The target is a DUF732 domain-containing protein from Mycobacterium simiae.

Target sequence: MRTLALLGIAALTTISGPLAHADPDGTGDSAFLATVRGAGIAFTDPDQAIASAKTVCELIGAGKPGPELVGDLIRNNPRLTTDQATRFVGISAKYYCPQQLTDTQASAR

Starting antibody Fv, with heavy (HC) and light (LC) chains each numbered sequentially: VH: EVKLVESGGGLVQPGGSRKLSCAASGFTFSNRGMAWVRQAPGKGPEWVAFIGVDGSKTYYADTVTGRFTISRENAKNTLYLEMSSLRSEDTAMYYCARYNFDDDGFFGIDYWGQGTSVTVSS VL: DVVMTQTPLSLPVSLGDQASISCRSSQSLLELTGLIDLHWYLQKPGQSPKLLIYKVSNRFSGVPDRFSGSGSGTDFTLKISRVEAEDLGVYFCSQYNYLPETFGGGTKLEIK

Computed backbone of the complex, before any changes:
Amino acid sequence: MRTLALLGIAALTTISGPLAHADPDGTGDSAFLATVRGAGIAFTDPDQAIASAKTVCELIGAGKPGPELVGDLIRNNPRLTTDQATRFVGISAKYYCPQQLTDTQASAR
Amino acid sequence: EVKLVESGGGLVQPGGSRKLSCAASGFTFSNRGMAWVRQAPGKGPEWVAFIGVDGSKTYYADTVTGRFTISRENAKNTLYLEMSSLRSEDTAMYYCARYNFDDDGFFGIDYWGQGTSVTVSS
Amino acid sequence: DVVMTQTPLSLPVSLGDQASISCRSSQSLLELTGLIDLHWYLQKPGQSPKLLIYKVSNRFSGVPDRFSGSGSGTDFTLKISRVEAEDLGVYFCSQYNYLPETFGGGTKLEIK
């Protein structure tokens, strides 16, 4: 019933409120977010970007076709291009389900 | 070396039951979605059922829904297909299949097992 | 379901010939995303299918460069530049753009 929900992406802004302790970076969460930003994918809510990446991994593990997964990302985030959505899927898998990735050329051995 | 070895096929009467097994080796079984795909003589393959990495997500072809159950034991690297209420149209070679996802974005079956034959005949 | 239609059903050839096998999908595999999980498998006599070409045009590891794939939208082609005896068998296309995964009925490559 539920589709992949990639919530709100907006222009990056500087933090303007009282300085608060940032949650300690998980080993891969900060690297994931930096990589997503480096791919030209903007987001306003880091926790939602991480949650979306984990949902991507659940859907890969459930056998959702790659093109449908990318299509759902675009429908829920119309500012994403196909290239950006595809990169988000790959980055998400690299950081949150790298075990599901394989090198297709090496896997034939 | 990726290996998928099916067993449990054979001759069965209509209305009968069978349980197929697929022993997996050469990869981390718990990291891959798995499927059963069947091929009737002289026909193209037909996807039968899929199971996700942790066993919690299963999907079935309409032709087998309610009669077949896919399951997995990740600790034993084994995939199963329980078949009941078998019909003559279920006669086929049954293949265990591994789904792939890689950094090229390839999503699909990359390895098929050797197959086990199920013949439903009176 | 997406129906995959292959032509011809049988393709008799002489060794050294070029061969061309067609696969057509009942709906475009290119629509929203431009991504195409269209794959080709070879099933040699008495064997299970083996992956040959993935994502339209990429050769799987160990597949000779005489095999090539092309196409987009609804029309896809597998070509063999010089048929060898080891290439004989039945070729299947498949799509995984949409659930469920579906396969063509096959094209038998055989000696005339």

All structures and binding effects described here were computed rather than measured.

## Candidate 1: HC G105M

HC G105M, in CDR-H3, decreased predicted affinity relative to the starting design. The glycine had made no stable target contact, and the methionine variant could not be placed reliably, so contacts offered no explanation. The starting design remained the incumbent.

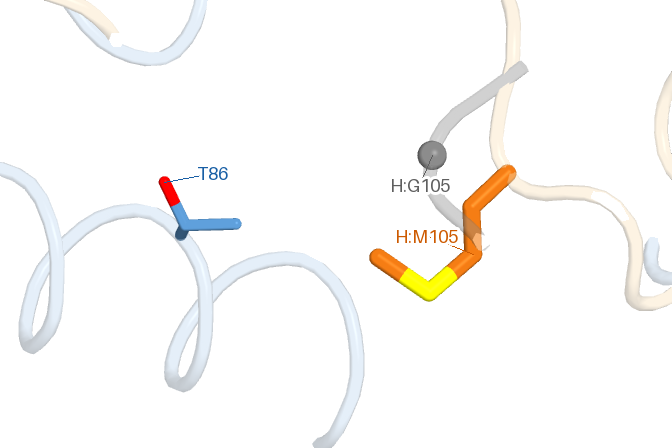
HC G105M is overlaid on the earlier pose near target T86, with the old side chain gray, the new one orange and the target blue. The close-ups each come from a single predicted structure, whose polar contacts are dashed; the description keeps to bonds found in a majority of the models.

## Candidate 2: HC D103L

HC D103L, also in CDR-H3, was superior by the score and became the incumbent. The aspartate had only grazed target L101 and T102. In a shifted pose, leucine lay against target G66, V70, T86 and V89, a largely nonpolar helical surface that probably suited it better than a carboxylate. HC V53 lost its contacts with target G61.

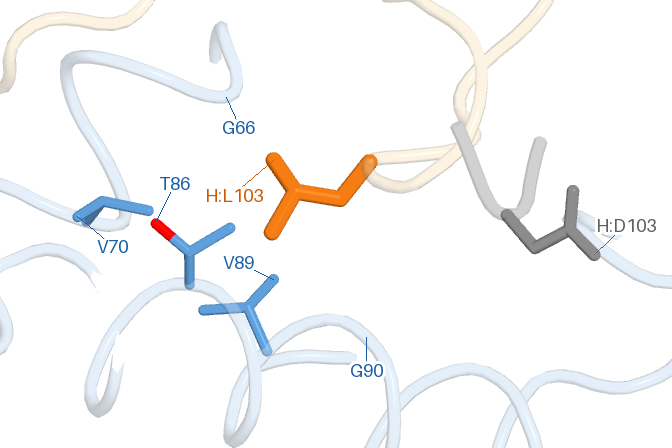
HC D103L is shown in the new pose with target G66, V70, T86, V89 and G90.

## Candidate 3: HC L103H

With HC L103H, predicted affinity decreased sharply, and leucine was retained. No dependable pose emerged to show what replaced its packing against the target helices. Since both aspartate and histidine fared worse, the position appeared to prefer a nonpolar side chain.

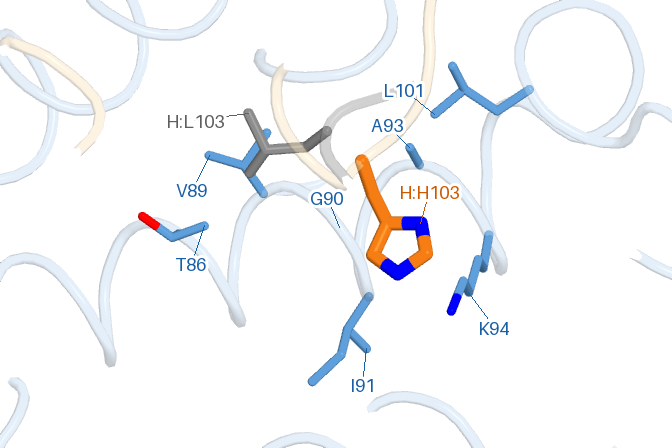
HC L103H is overlaid on the earlier pose among target T86, V89, G90, K94 and L101.

## Candidate 4: LC Y98H

LC Y98H, in CDR-L3, increased predicted affinity and was carried forward. Tyrosine had merely brushed target P65 and E68, whereas the smaller histidine hydrogen-bonded to E68. The pose also moved: HC R32, N100 and F101 gained contacts with target T102, while HC L103 left target G66, V70 and T86. The benefit may therefore have extended beyond the histidine's own bond.

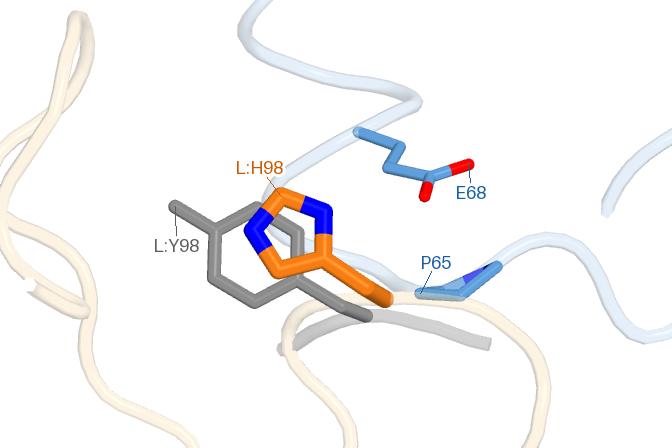
LC Y98H is shown beside target P65 and E68.

## Candidate 5: HC F107S + LC F60L

HC F107S + LC F60L proved superior by the score, and both substitutions entered the incumbent. In CDR-H3, serine gave up the phenylalanine's contact with target G66. In CDR-L2, leucine rested on target A108, where phenylalanine had met target T104. HC L103 regained target G66, V70 and T86, although hydrogen bonds to target Q99 and T102 were lost. Removing aromatic bulk may have let the loops settle, but neither substitution was tested alone.

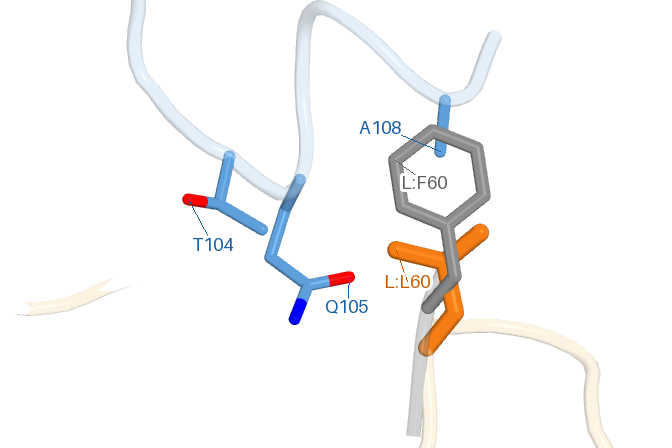
LC F60L is shown with target T104, Q105 and A108.

## Candidate 6: HC F101R

HC F101R, in CDR-H3, was far inferior by the score and was discarded. Phenylalanine had nestled against target I60, V89 and L101, and the arginine variant had no reliable pose. A charged group was probably a poor match for these hydrophobic residues.

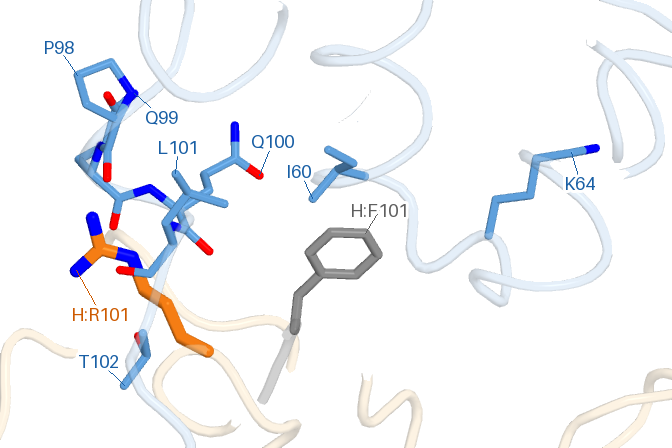
HC F101R is overlaid on the earlier pose near target I60, K64, Q100, L101 and T102.

## Candidate 7: LC L32V

LC L32V, in CDR-L1, left predicted affinity essentially unchanged, so the incumbent stood. The shorter valine gave up leucine's contacts with target I74 and R75 and only skimmed target T82, which also lost its hydrogen bond to the LC T33 backbone. These contacts seemed to contribute little.

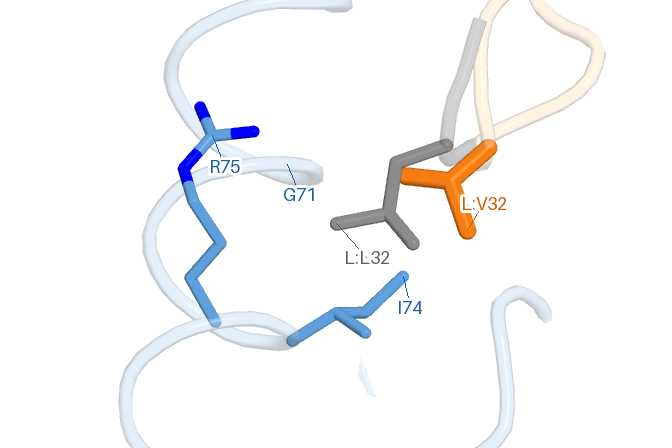
LC L32V is shown with target G71, I74 and R75.

## Candidate 8: HC G105A + LC Y54S

Predicted affinity decreased steeply with HC G105A + LC Y54S, and neither was kept. The glycine had scarcely reached target T104, while the framework tyrosine had leaned on it. Losing that ring was a plausible cost, but the pose was uncertain and the two effects could not be separated.

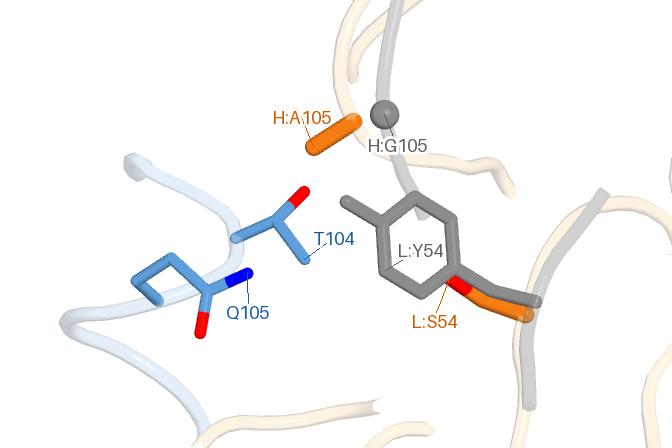
HC G105A + LC Y54S is overlaid on the earlier pose near target T104 and Q105.

## Candidate 9: HC F101T

HC F101T caused a large decrease in predicted affinity and was dropped. As with arginine, no convincing pose was found. Threonine is uncharged but small and polar, and probably could not span target I60, V89 and L101 as the ring had.

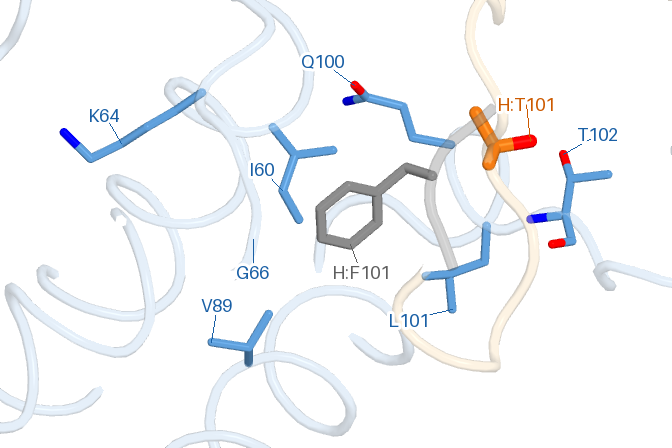
HC F101T is overlaid on the earlier pose among target I60, G66, V89, L101 and T102.

## Candidate 10: HC G33V

The CDR-H1 substitution HC G33V was superior by the score and joined the incumbent. Glycine had made no lasting contact, whereas valine sat against target G61 and G63 at the end of a helix. Those glycines leave backbone exposed, which a compact nonpolar group could plausibly cover. HC N31 also recovered its hydrogen bond to the target Q99 backbone, and HC N100 gained one to target T104 as HC F106 lost its own.

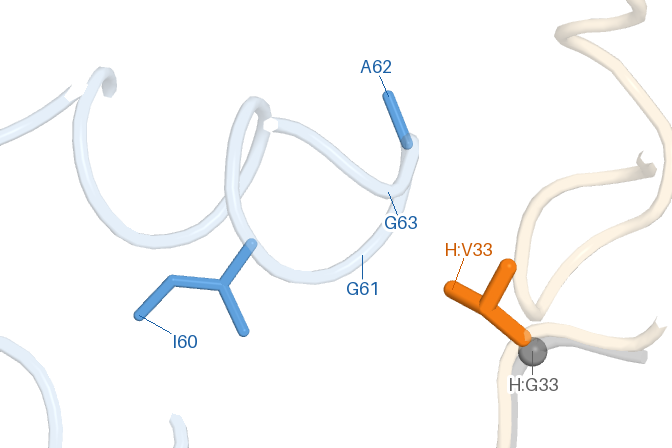
HC G33V is shown against target I60, G61, A62 and G63.

## Candidate 11: LC L35F

LC L35F, in CDR-L1, decreased predicted affinity, so leucine stayed. Both side chains contacted target P67 and V70, but phenylalanine met target T86 instead of T82. The backbone hydrogen bond to target T82 passed from LC T33 to LC L32, and HC D102 stopped packing against target T104. The bulkier ring may have displaced its neighbors.

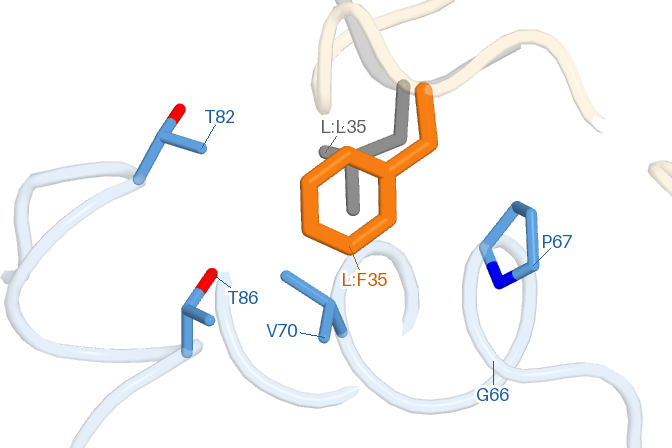
LC L35F is shown with target P67, V70, T82 and T86.

## Candidate 12: HC Y59E + HC F101S

HC Y59E + HC F101S was markedly inferior by the score and was set aside, with no trustworthy pose. The CDR-H2 tyrosine had touched target L4. The phenylalanine had contacted target I60, G66, L69 and V89, with its backbone hydrogen-bonded to target T102. Losing this ring again could have accounted for the result, though the glutamate's share was unknown.

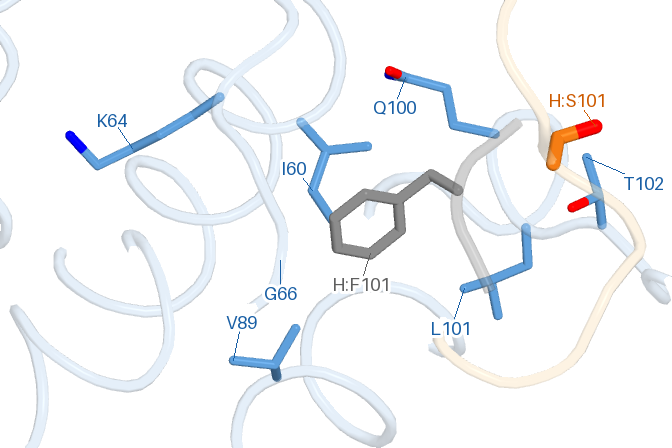
HC F101S is overlaid on the earlier pose among target I60, G66, V89, L101 and T102.

## Candidate 13: LC Y54K + LC H98L

For LC Y54K + LC H98L, predicted affinity decreased, leaving the incumbent in place. Lysine preserved neither the tyrosine's packing on target T104 nor its hydrogen bond to target Q105. LC H98 by now only grazed target P65 and E68, as did the leucine. This suggested the tyrosine was the greater loss, although its substitution was never isolated.

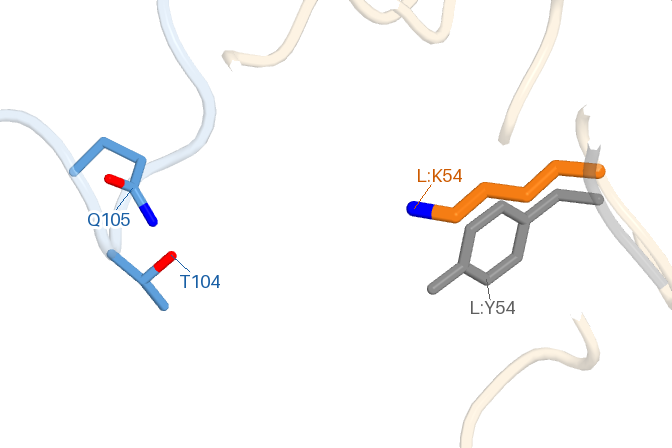
LC Y54K is shown with target T104 and Q105.

## Candidate 14: HC N100G + HC G105M

HC N100G + HC G105M increased predicted affinity, and this CDR-H3 pair was adopted. HC G100 gave up the asparagine's hydrogen bonds to target T102 and T104, but HC M105 reached target V70, T86 and V89, where glycine had offered nothing. HC L103 gained target G90, K94 and L101, and HC D102 no longer lay close to the like-charged target D103.

HC G105M alone had been inferior in the starting design, so its effect seemed to depend on context. The new glycine may have let the loop rearrange, or earlier substitutions may have made room.

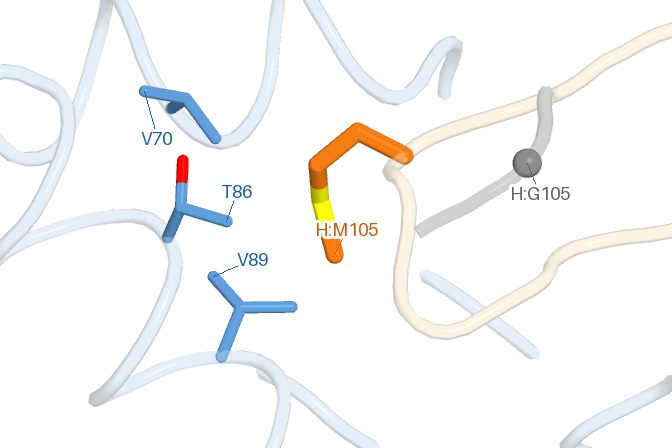
HC G105M is shown in the new pose with target V70, T86 and V89.

## Candidate 15: HC M105F

HC M105F was about level by the score, and methionine was retained. Phenylalanine covered the same target V70, T86 and V89, suggesting that either large hydrophobic side chain could serve. Contacts between HC S107 and target P65, and between LC L35 and target T82, disappeared without evident cost.

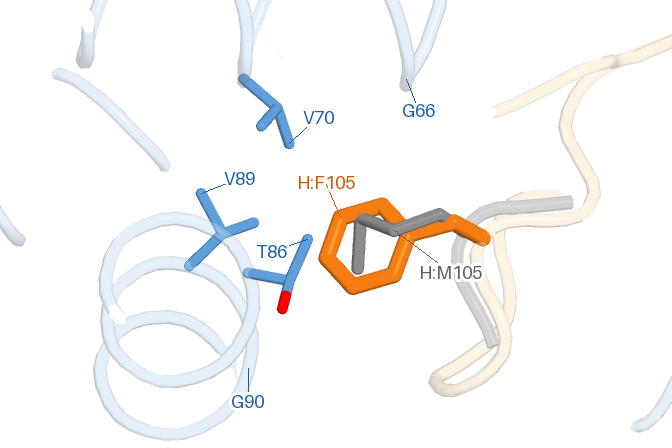
HC M105F is shown with target G66, V70, T86, V89 and G90.

## The resulting design

Candidate 14 was the best overall, far superior to the start by the score and with a confidently predicted interface. It carried HC G33V + N100G + D103L + G105M + F107S and LC F60L + Y98H.

Final sequences: VH: EVKLVESGGGLVQPGGSRKLSCAASGFTFSNRVMAWVRQAPGKGPEWVAFIGVDGSKTYYADTVTGRFTISRENAKNTLYLEMSSLRSEDTAMYYCARYGFDLDMFSGIDYWGQGTSVTVSS VL: DVVMTQTPLSLPVSLGDQASISCRSSQSLLELTGLIDLHWYLQKPGQSPKLLIYKVSNRLSGVPDRFSGSGSGTDFTLKISRVEAEDLGVYFCSQYNHLPETFGGGTKLEIK

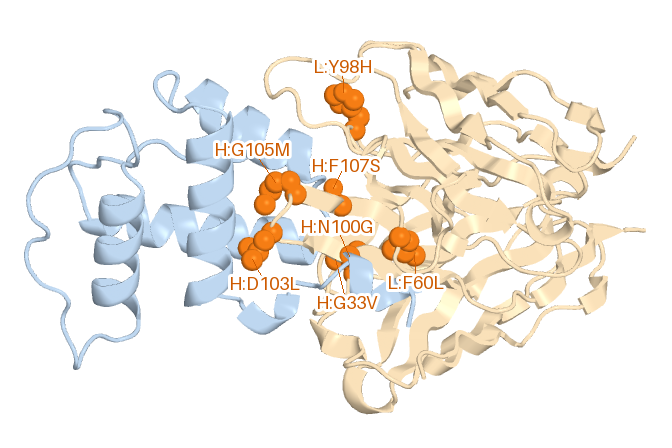
The whole complex shows the target in pale blue, the binder in pale orange and the substituted side chains as orange spheres.

## What the target wants

The predictions favored a hydrophobic CDR-H3 spread across the target's helices. HC F101 covered target I60, G66, L69 and V89 while its backbone bonded to target T102. Leucine at HC 103 met target G90, K94 and L101, and methionine or phenylalanine at HC 105 covered target V70, T86 and V89, though methionine was unfavorable in the starting background.

Around this core, the favored designs had valine at HC 33 against target G61 and G63, and leucine at LC 35 against target P67 and V70. They also kept LC Y54, whose ring and hydroxyl suited target T104 and Q105. Histidine was preferred to tyrosine at LC 98, although its hydrogen bond did not persist. HC G100, HC S107 and LC L60 were supported only as members of pairs, and LC 32 accepted leucine or valine.

The predictions argued against polar or charged side chains at HC 101 and 103, against a bulky ring at LC 35 and, less certainly, against replacing LC Y54.